# Fitting a minibinder to an OsmC family protein

The target, an OsmC family protein from Bacillaceae, or possibly one domain of it: MKFLIESDRVIAELPSGQMVISPTPGVGVRPYELFTSSLIGCGGTLLKTILEKKRVHYEKLEMEADSIRNPSQANRIEKITIKANIFSKNELTLAQREKISSLVIKNCGMIQSVLPAIQVDVLINMIHVNGEQE

The starting minibinder, 71 residues long: MSEEQEDEIAWAIMNGVDDPTPETRAAFRRTVRRALAEGVSVDTIRRIAEDVLFDEEDLEAVEEGLALARQ

The predicted pose of the binder on its target:
């Protein structure tokens, strides 16, 4: 993987094309955004696979990530909380939701790559979907 | 085996492994014994378990429950 370092950006030469990385707003993807997106891209894909394998039918999956950073240590990320919203007619017990959270953390290569340095929590939230559509 | 029976077996496995209580473990054993009595093979139950469980540790828990159900 090859990168070009310029005055206001880093250009990553990916198989899918070029990606512009910059801490400067409006120039490119910020390093924090790229780091967080890697965890969600890995964890979200895995969540989808786990739910389908367990016969959980969903209409939509959303994920949100919030972080706690430490200004005294170069503003490093100390904790990331990932909230997964599963829009479904199915119901899951708390134990089943905790099991799914555990499976995501255990089997996500990107999450495992940052542990234990960054605490990662995955919270599974079921959102009941009405049968108003035929 | 009907789709309804397969689904019953799948959910009994998931409940017994993913939410293990004396009740869910007992329900798993009862479901397995009924299925075996009706001609469902142990290998079929294993394939259903592989379809709905993700980790090797969870599959090992199914083998333990199968052993108990067959006593």
């Amino acid at each position: 993987m090859k990168f070009l370092i310029e005055s206001d950006r880093v250009i990553a030469e990916l198989p899918s094309g070029q990606m512009v990385i910059s801490p400067t707003p409006g120039v490119g993807v910020r390093p924090y955004e790229l780091f967080t997106s890697s965890l969600i891209g890995c964890g979200g894909t895995l969540l989808k696979t786990i739910l389908e394998k367990k016969r959980v039918h969903y209409e939509k999956l959303e994920m949100e990530a919030d972080s706690i950073r430490n200004p005294s240590q170069a503003n490093r990320i100390e904790k990331i909380t990932i909230k997964a919203n599963i829009f479904s007619k199915n119901e899951l017990t708390l134990a089943q939701r905790e099991k799914i959270s555990s499976l995501v953390i255990k089997n996500c290569g990107m999450i495992q790559s940052v542990l234990p340095a960054i605490q990662v929590d995955v919270l599974i939230n079921m959102i009941h979907v009405n049968g108003e559509q035929e | 085996m009907s789709e309804e029976q397969e689904d019953e077996i799948a959910w009994a496995i998931m409940n017994g492994v993913d939410d293990p209580t004396p009740e869910t473990r007992a329900a798993f054993r009862r479901t397995v014994r009924r299925a075996l009595a009706e001609g469902v093979s142990v290998d079929t139950i294993r394939r259903i378990a592989e379809d709905v469980l993700f980790d090797e540790e969870d599959l090992e828990a199914v083998e333990e429950g199968l052993a108990l159900a067959r006593q």

The site on the target combined basic residues (K53, K54, R55, K99, K106) with hydrophobic ones such as I50 and L103, and the polar Q96. The binder met it with helices 1, 3 and 4 and adjoining loops.

All structures and binding effects described here were computed, never measured. Each step made replacements in the parent, the best design up to that point.

## 1. Positions 15 and 55

The first step combined N to H at position 15 with D to N at position 55. N15 had hydrogen-bonded to target Q96, while loop residue D55 had touched target L103 and N107 and formed a salt bridge with K106. The variant came out far behind in the prediction, with no reliable placement. Lost charge pairing may have contributed.

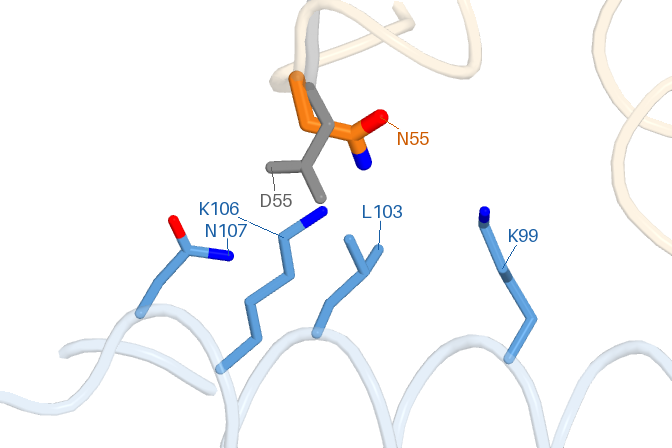
D to N at position 55, overlaid on the parent's pose (old side chain gray, new orange), with target K99, L103, K106 and N107 in blue. Here and below, any dashes link polar atoms that lie close in one sampled model; the text goes by what most predictions agree on, which may be fewer bonds.

## 2. Positions 18 and 58

Next came D to Q at positions 18 (helix 1) and 58 (helix 4), which had formed salt bridges with target K54 and K99, respectively. Computed binding went down sharply, and the docking was uncertain. Glutamine can hydrogen-bond, but these lysines probably favored a charged partner.

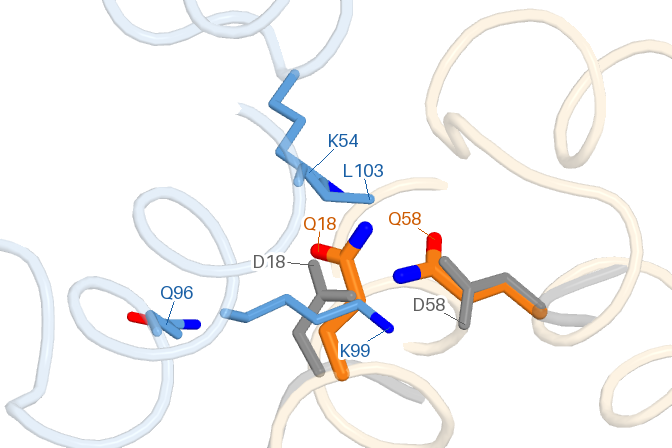
D to Q at positions 18 and 58, overlaid near target K54 and K99.

## 3. Positions 18 and 58

The same lysine-pairing residues changed differently: D to I at position 18 and D to Y at position 58. This variant was predicted to bind much more weakly. No convincing complex emerged, again suggesting that at least one acid mattered.

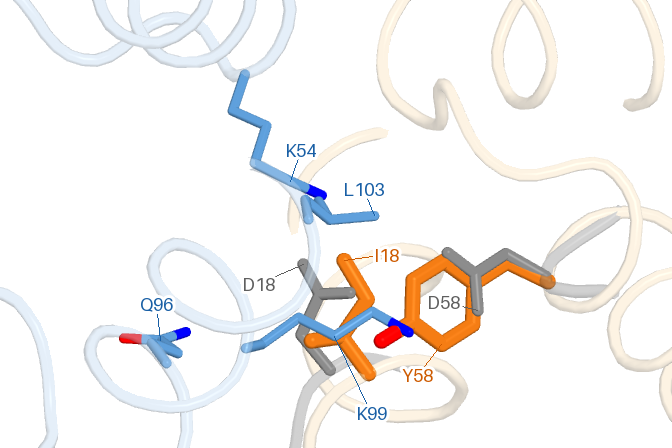
D to I at position 18 and D to Y at position 58, overlaid near target K54 and K99.

## 4. Positions 10 and 19

A to D at position 10 accompanied D to L at position 19. On helix 1, A10 had rested against target R55; in the following loop, D19 had hydrogen-bonded to target T93 and touched A95. The result was far less likely to bind, by the model. Without a dependable structure, the cause stayed unclear.

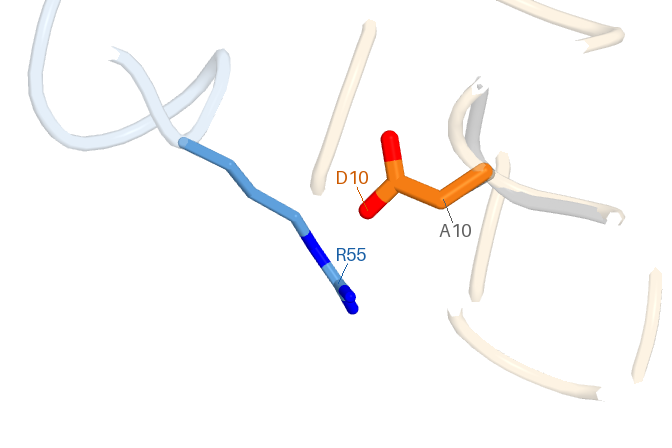
A to D at position 10, overlaid beside target R55.

## 5. Positions 14 and 54

This step tried M to F at position 14 and F to I at position 54. Helix 1's M14 had lain against target K54, and the binder's loop residue F54 against target L46, I50, K53, L103 and N107. The pair was computed to be strongly unfavorable, and the binding mode was unresolved. Both positions stayed hydrophobic, so shape may have mattered.

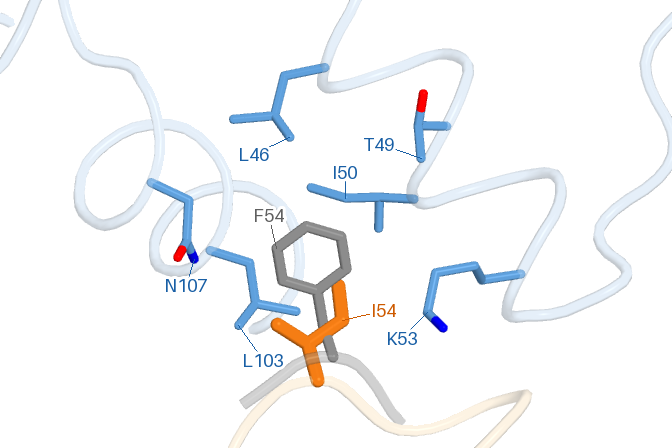
F to I at position 54, among target L46, I50, K53, L103 and N107.

## 6. Positions 18 and 58

The partners of target K54 and K99 changed from D to E at positions 18 and 58. The variant came out ahead in the prediction and became the parent.

Both salt bridges survived, and E18 leaned on target Q96. Elsewhere, binder D7 gained a hydrogen bond to target H57, and binder W11 met target V56 and N90, while binder D19 and E50 lost contacts. Glutamate carries the same charge one carbon farther out, which perhaps let helix 1 settle differently.

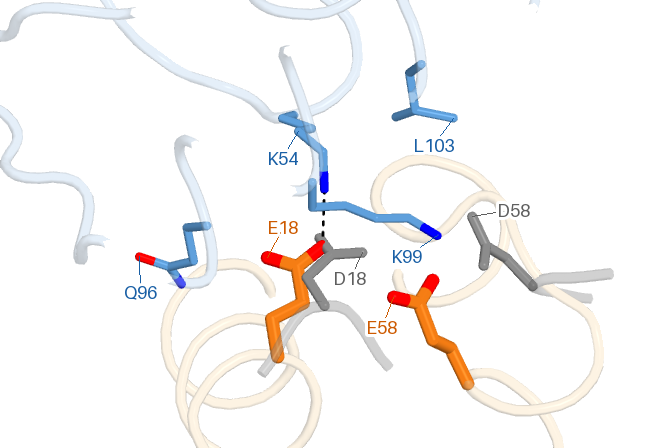
D to E at positions 18 and 58, with target K54, Q96, K99 and L103.

## 7. Positions 18 and 52

E to D at position 18 was paired with V to A at position 52. E18 had engaged target K54 and Q96; V52, on helix 3, had held that lysine through packing and a backbone hydrogen bond. Computed binding fell steeply, leaving no trustworthy arrangement. Shortening either side chain could have loosened the fit around the lysine.

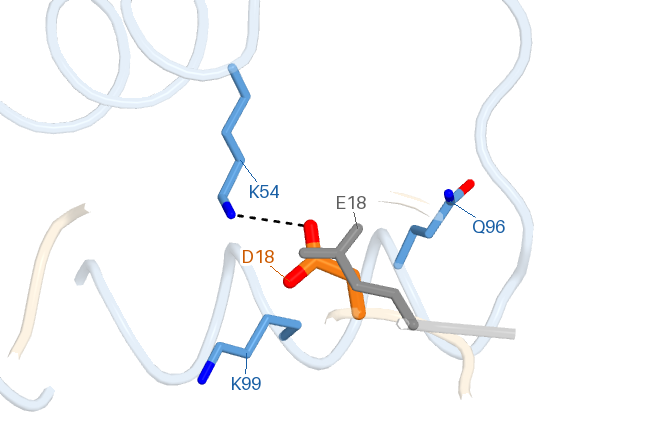
E to D at position 18, near target K54, Q96 and K99.

## 8. Positions 1 and 51

The replacements were M to P at position 1, which had no lasting target contact, and D to E at position 51, where helix 3 had only grazed target K53. The design was predicted to bind more tightly, and both were carried forward.

E51 formed a salt bridge with target R55, although binder R47 also drew near that like charge. Binder D19 regained target A95. The longer acid's reach is a plausible explanation, but the proline was not tested separately.

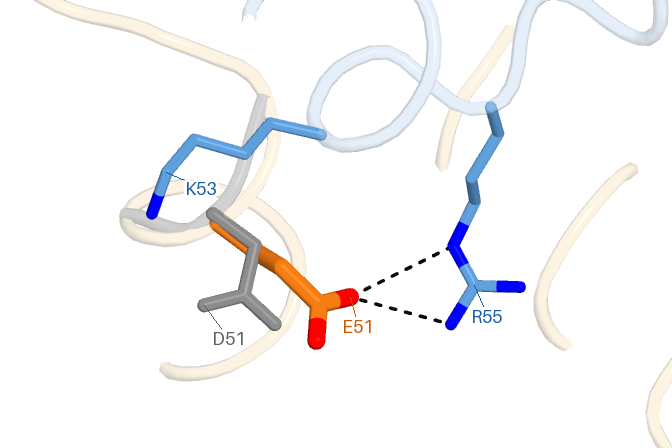
D to E at position 51, with target K53 and R55.

## 9. Position 54

F to M at position 54 exchanged the ring that sat against target I50, K53, K54 and L103. By the model, the variant was much less likely to bind, and it could not be placed reliably. Flexible methionine probably could not reproduce the ring's broad, rigid surface.

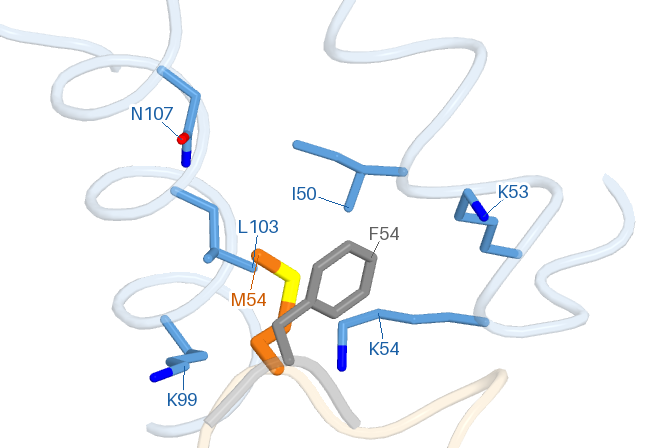
F to M at position 54, overlaid among target I50, K53, K54 and L103.

## 10. Position 58

E to V at position 58 changed a salt-bridge partner of target K99. Computed binding dropped a long way, and no clear docking remained. Short, uncharged valine cannot pair with lysine, which likely explains the loss, though it also suits helices poorly.

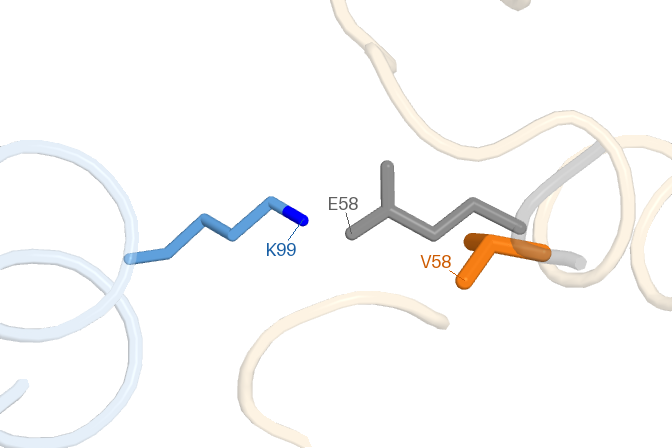
E to V at position 58, overlaid beside target K99.

## 11. Positions 14 and 55

M to Y at position 14 came with D to F at position 55. M14 had touched target K54, and binder D55 had by now paired with target K99. The variant finished far behind in the prediction, its placement uncertain. Added bulk, lost charge or both could have been responsible.

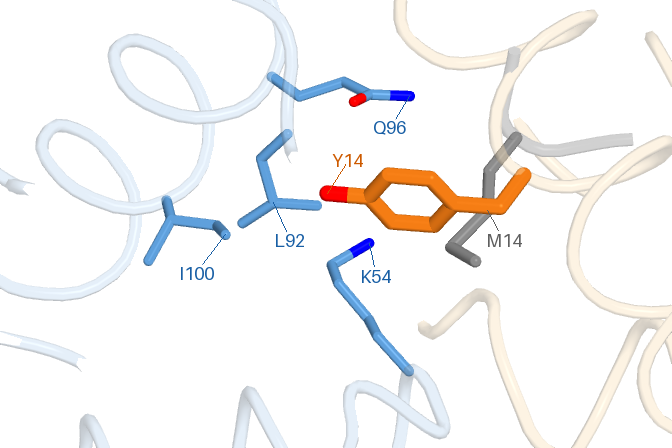
M to Y at position 14, near target K54, L92, Q96 and I100.

## 12. Positions 51 and 52

Helix 3 received E to Y at position 51 and V to S at position 52. E51 had paired with target R55, and V52 had contacted target K54 and R55. Computed binding was about unchanged, so the parent stayed.

Y51 lay against target K53. S52 hydrogen-bonded to that residue's backbone and kept the backbone bond to target K54. These contacts may have offset the lost salt bridge.

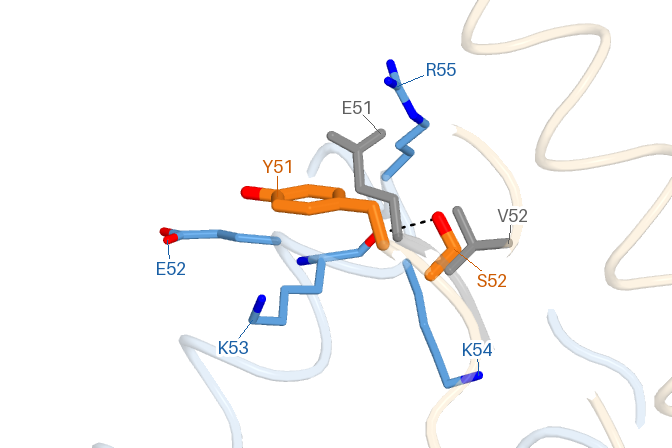
E to Y at position 51 and V to S at position 52, with target K53, K54 and R55.

## 13. Position 14

M to W at position 14 altered only the residue resting on target K54. It was computed to be highly unfavorable. Tryptophan kept that contact and added target L92 and Q96, while binder E18 lost its packing with target Q96, and binder D19 with target T93. The large ring may have displaced its neighbors, consistent with the other aromatic variants here.

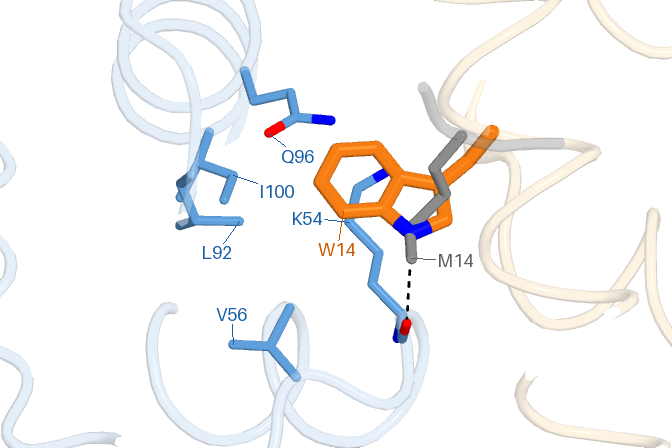
M to W at position 14, with target K54, L92 and Q96.

## 14. Position 6

E to K at position 6 reversed the charge of a helix 1 residue that had formed a salt bridge with target R55. Computed binding went up, making this the parent.

K6 lay along target R55 despite their like charges, and binder R47 was no longer close to it. Binder E3 and D7 paired with that arginine, so E6 may have been dispensable, but the contacts do not clearly explain the gain.

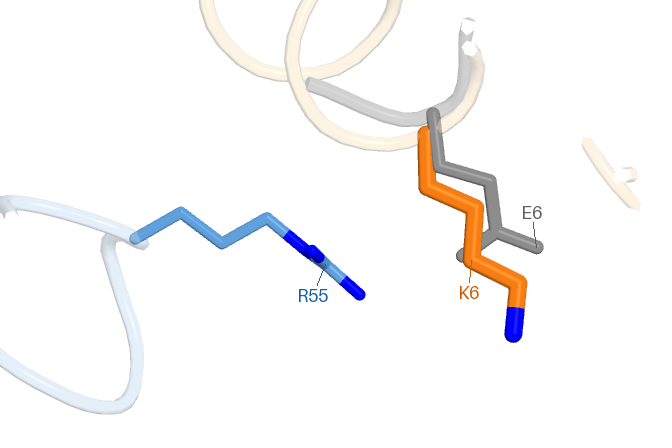
E to K at position 6, beside target R55.

## 15. Positions 3 and 18

Helix 1 took E to W at position 3 and E to L at position 18, where the acids had paired with target R55 and K54, respectively. Much weaker binding was predicted, without a credible complex. Hydrophobic side chains presumably left one or both charges poorly compensated.

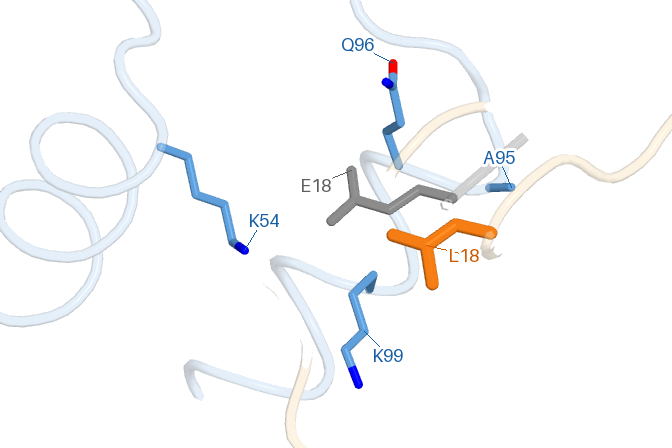
E to L at position 18, near target K54, A95, Q96 and K99.

## 16. Positions 11 and 52

W to E at position 11 joined V to E at position 52. W11 had hydrogen-bonded to the backbone of target R55 and covered V56, N90 and L92; binder V52 had held target K54. The variant came out far behind in the prediction and had no well-defined position. Even at a basic site, extra acids apparently could not substitute for packing.

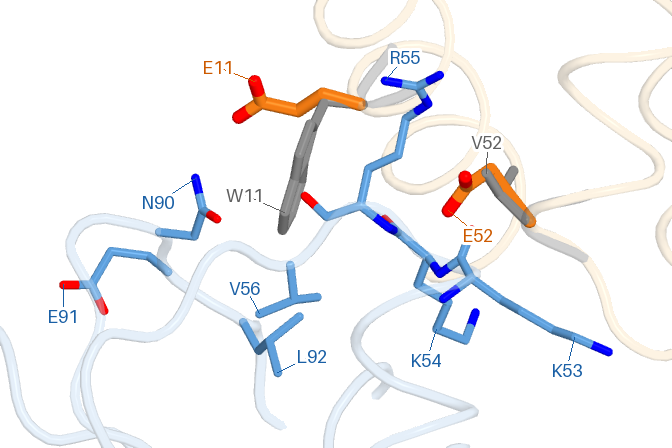
W to E at position 11 and V to E at position 52, overlaid near target K54, R55, V56, N90 and L92.

## 17. Positions 6 and 52

K to W at position 6 and V to N at position 52 changed residues lying against target R55 and K54, respectively. Computed binding went down heavily. Both contacts persisted, and N52 added a hydrogen bond to target K54. However, binder E18 lost its packing with target Q96, and binder F54 with target I50, suggesting a poorer fit overall.

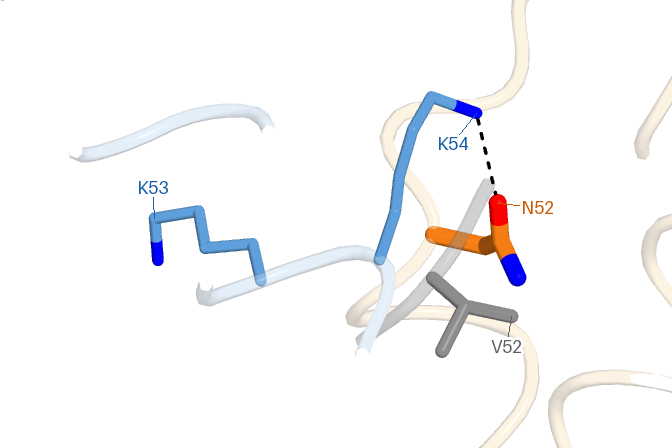
V to N at position 52, with target K53 and K54.

## What this target wants

The best design came from step 14 and was predicted to bind far more tightly than the start. It carried P1, K6, E18, E51 and E58: PSEEQKDEIAWAIMNGVEDPTPETRAAFRRTVRRALAEGVSVDTIRRIAEEVLFDEEELEAVEEGLALARQ

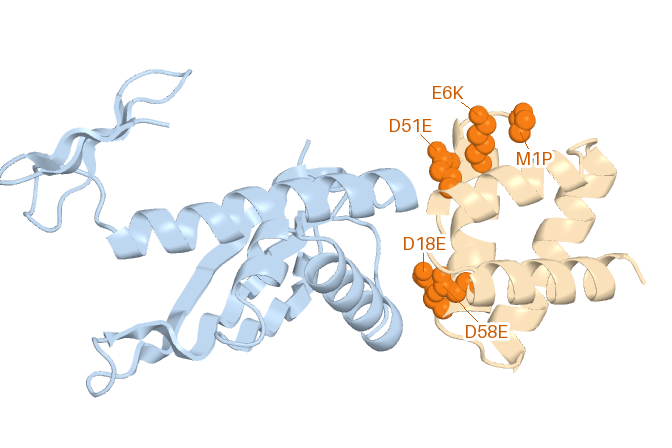
The final complex, with the target pale blue, the binder pale orange and the changed side chains as orange spheres.

The predictions favored acids facing the target's lysines: binder E18 against target K54, and binder D55 and E58 against target K99. Glutamate beat aspartate at positions 18 and 58 when both changed together. Charge near target R55 was more negotiable: binder E3 and D7 paired with it, while position 6 did better as lysine.

For packing, the predictions favored keeping the binder's aromatic F54 on target I50 and L103, and its slim M14 against target K54. Binder W11 and V52 completed the fit, although neither was changed alone, and serine was tolerated at 52 alongside Y51.

The predictions argued against uncharged residues at binder positions 18, 55 and 58, aromatic bulk at 14, and losing the ring at 54. The evidence was firmest at 14, 54 and 58, where single replacements isolated the effect.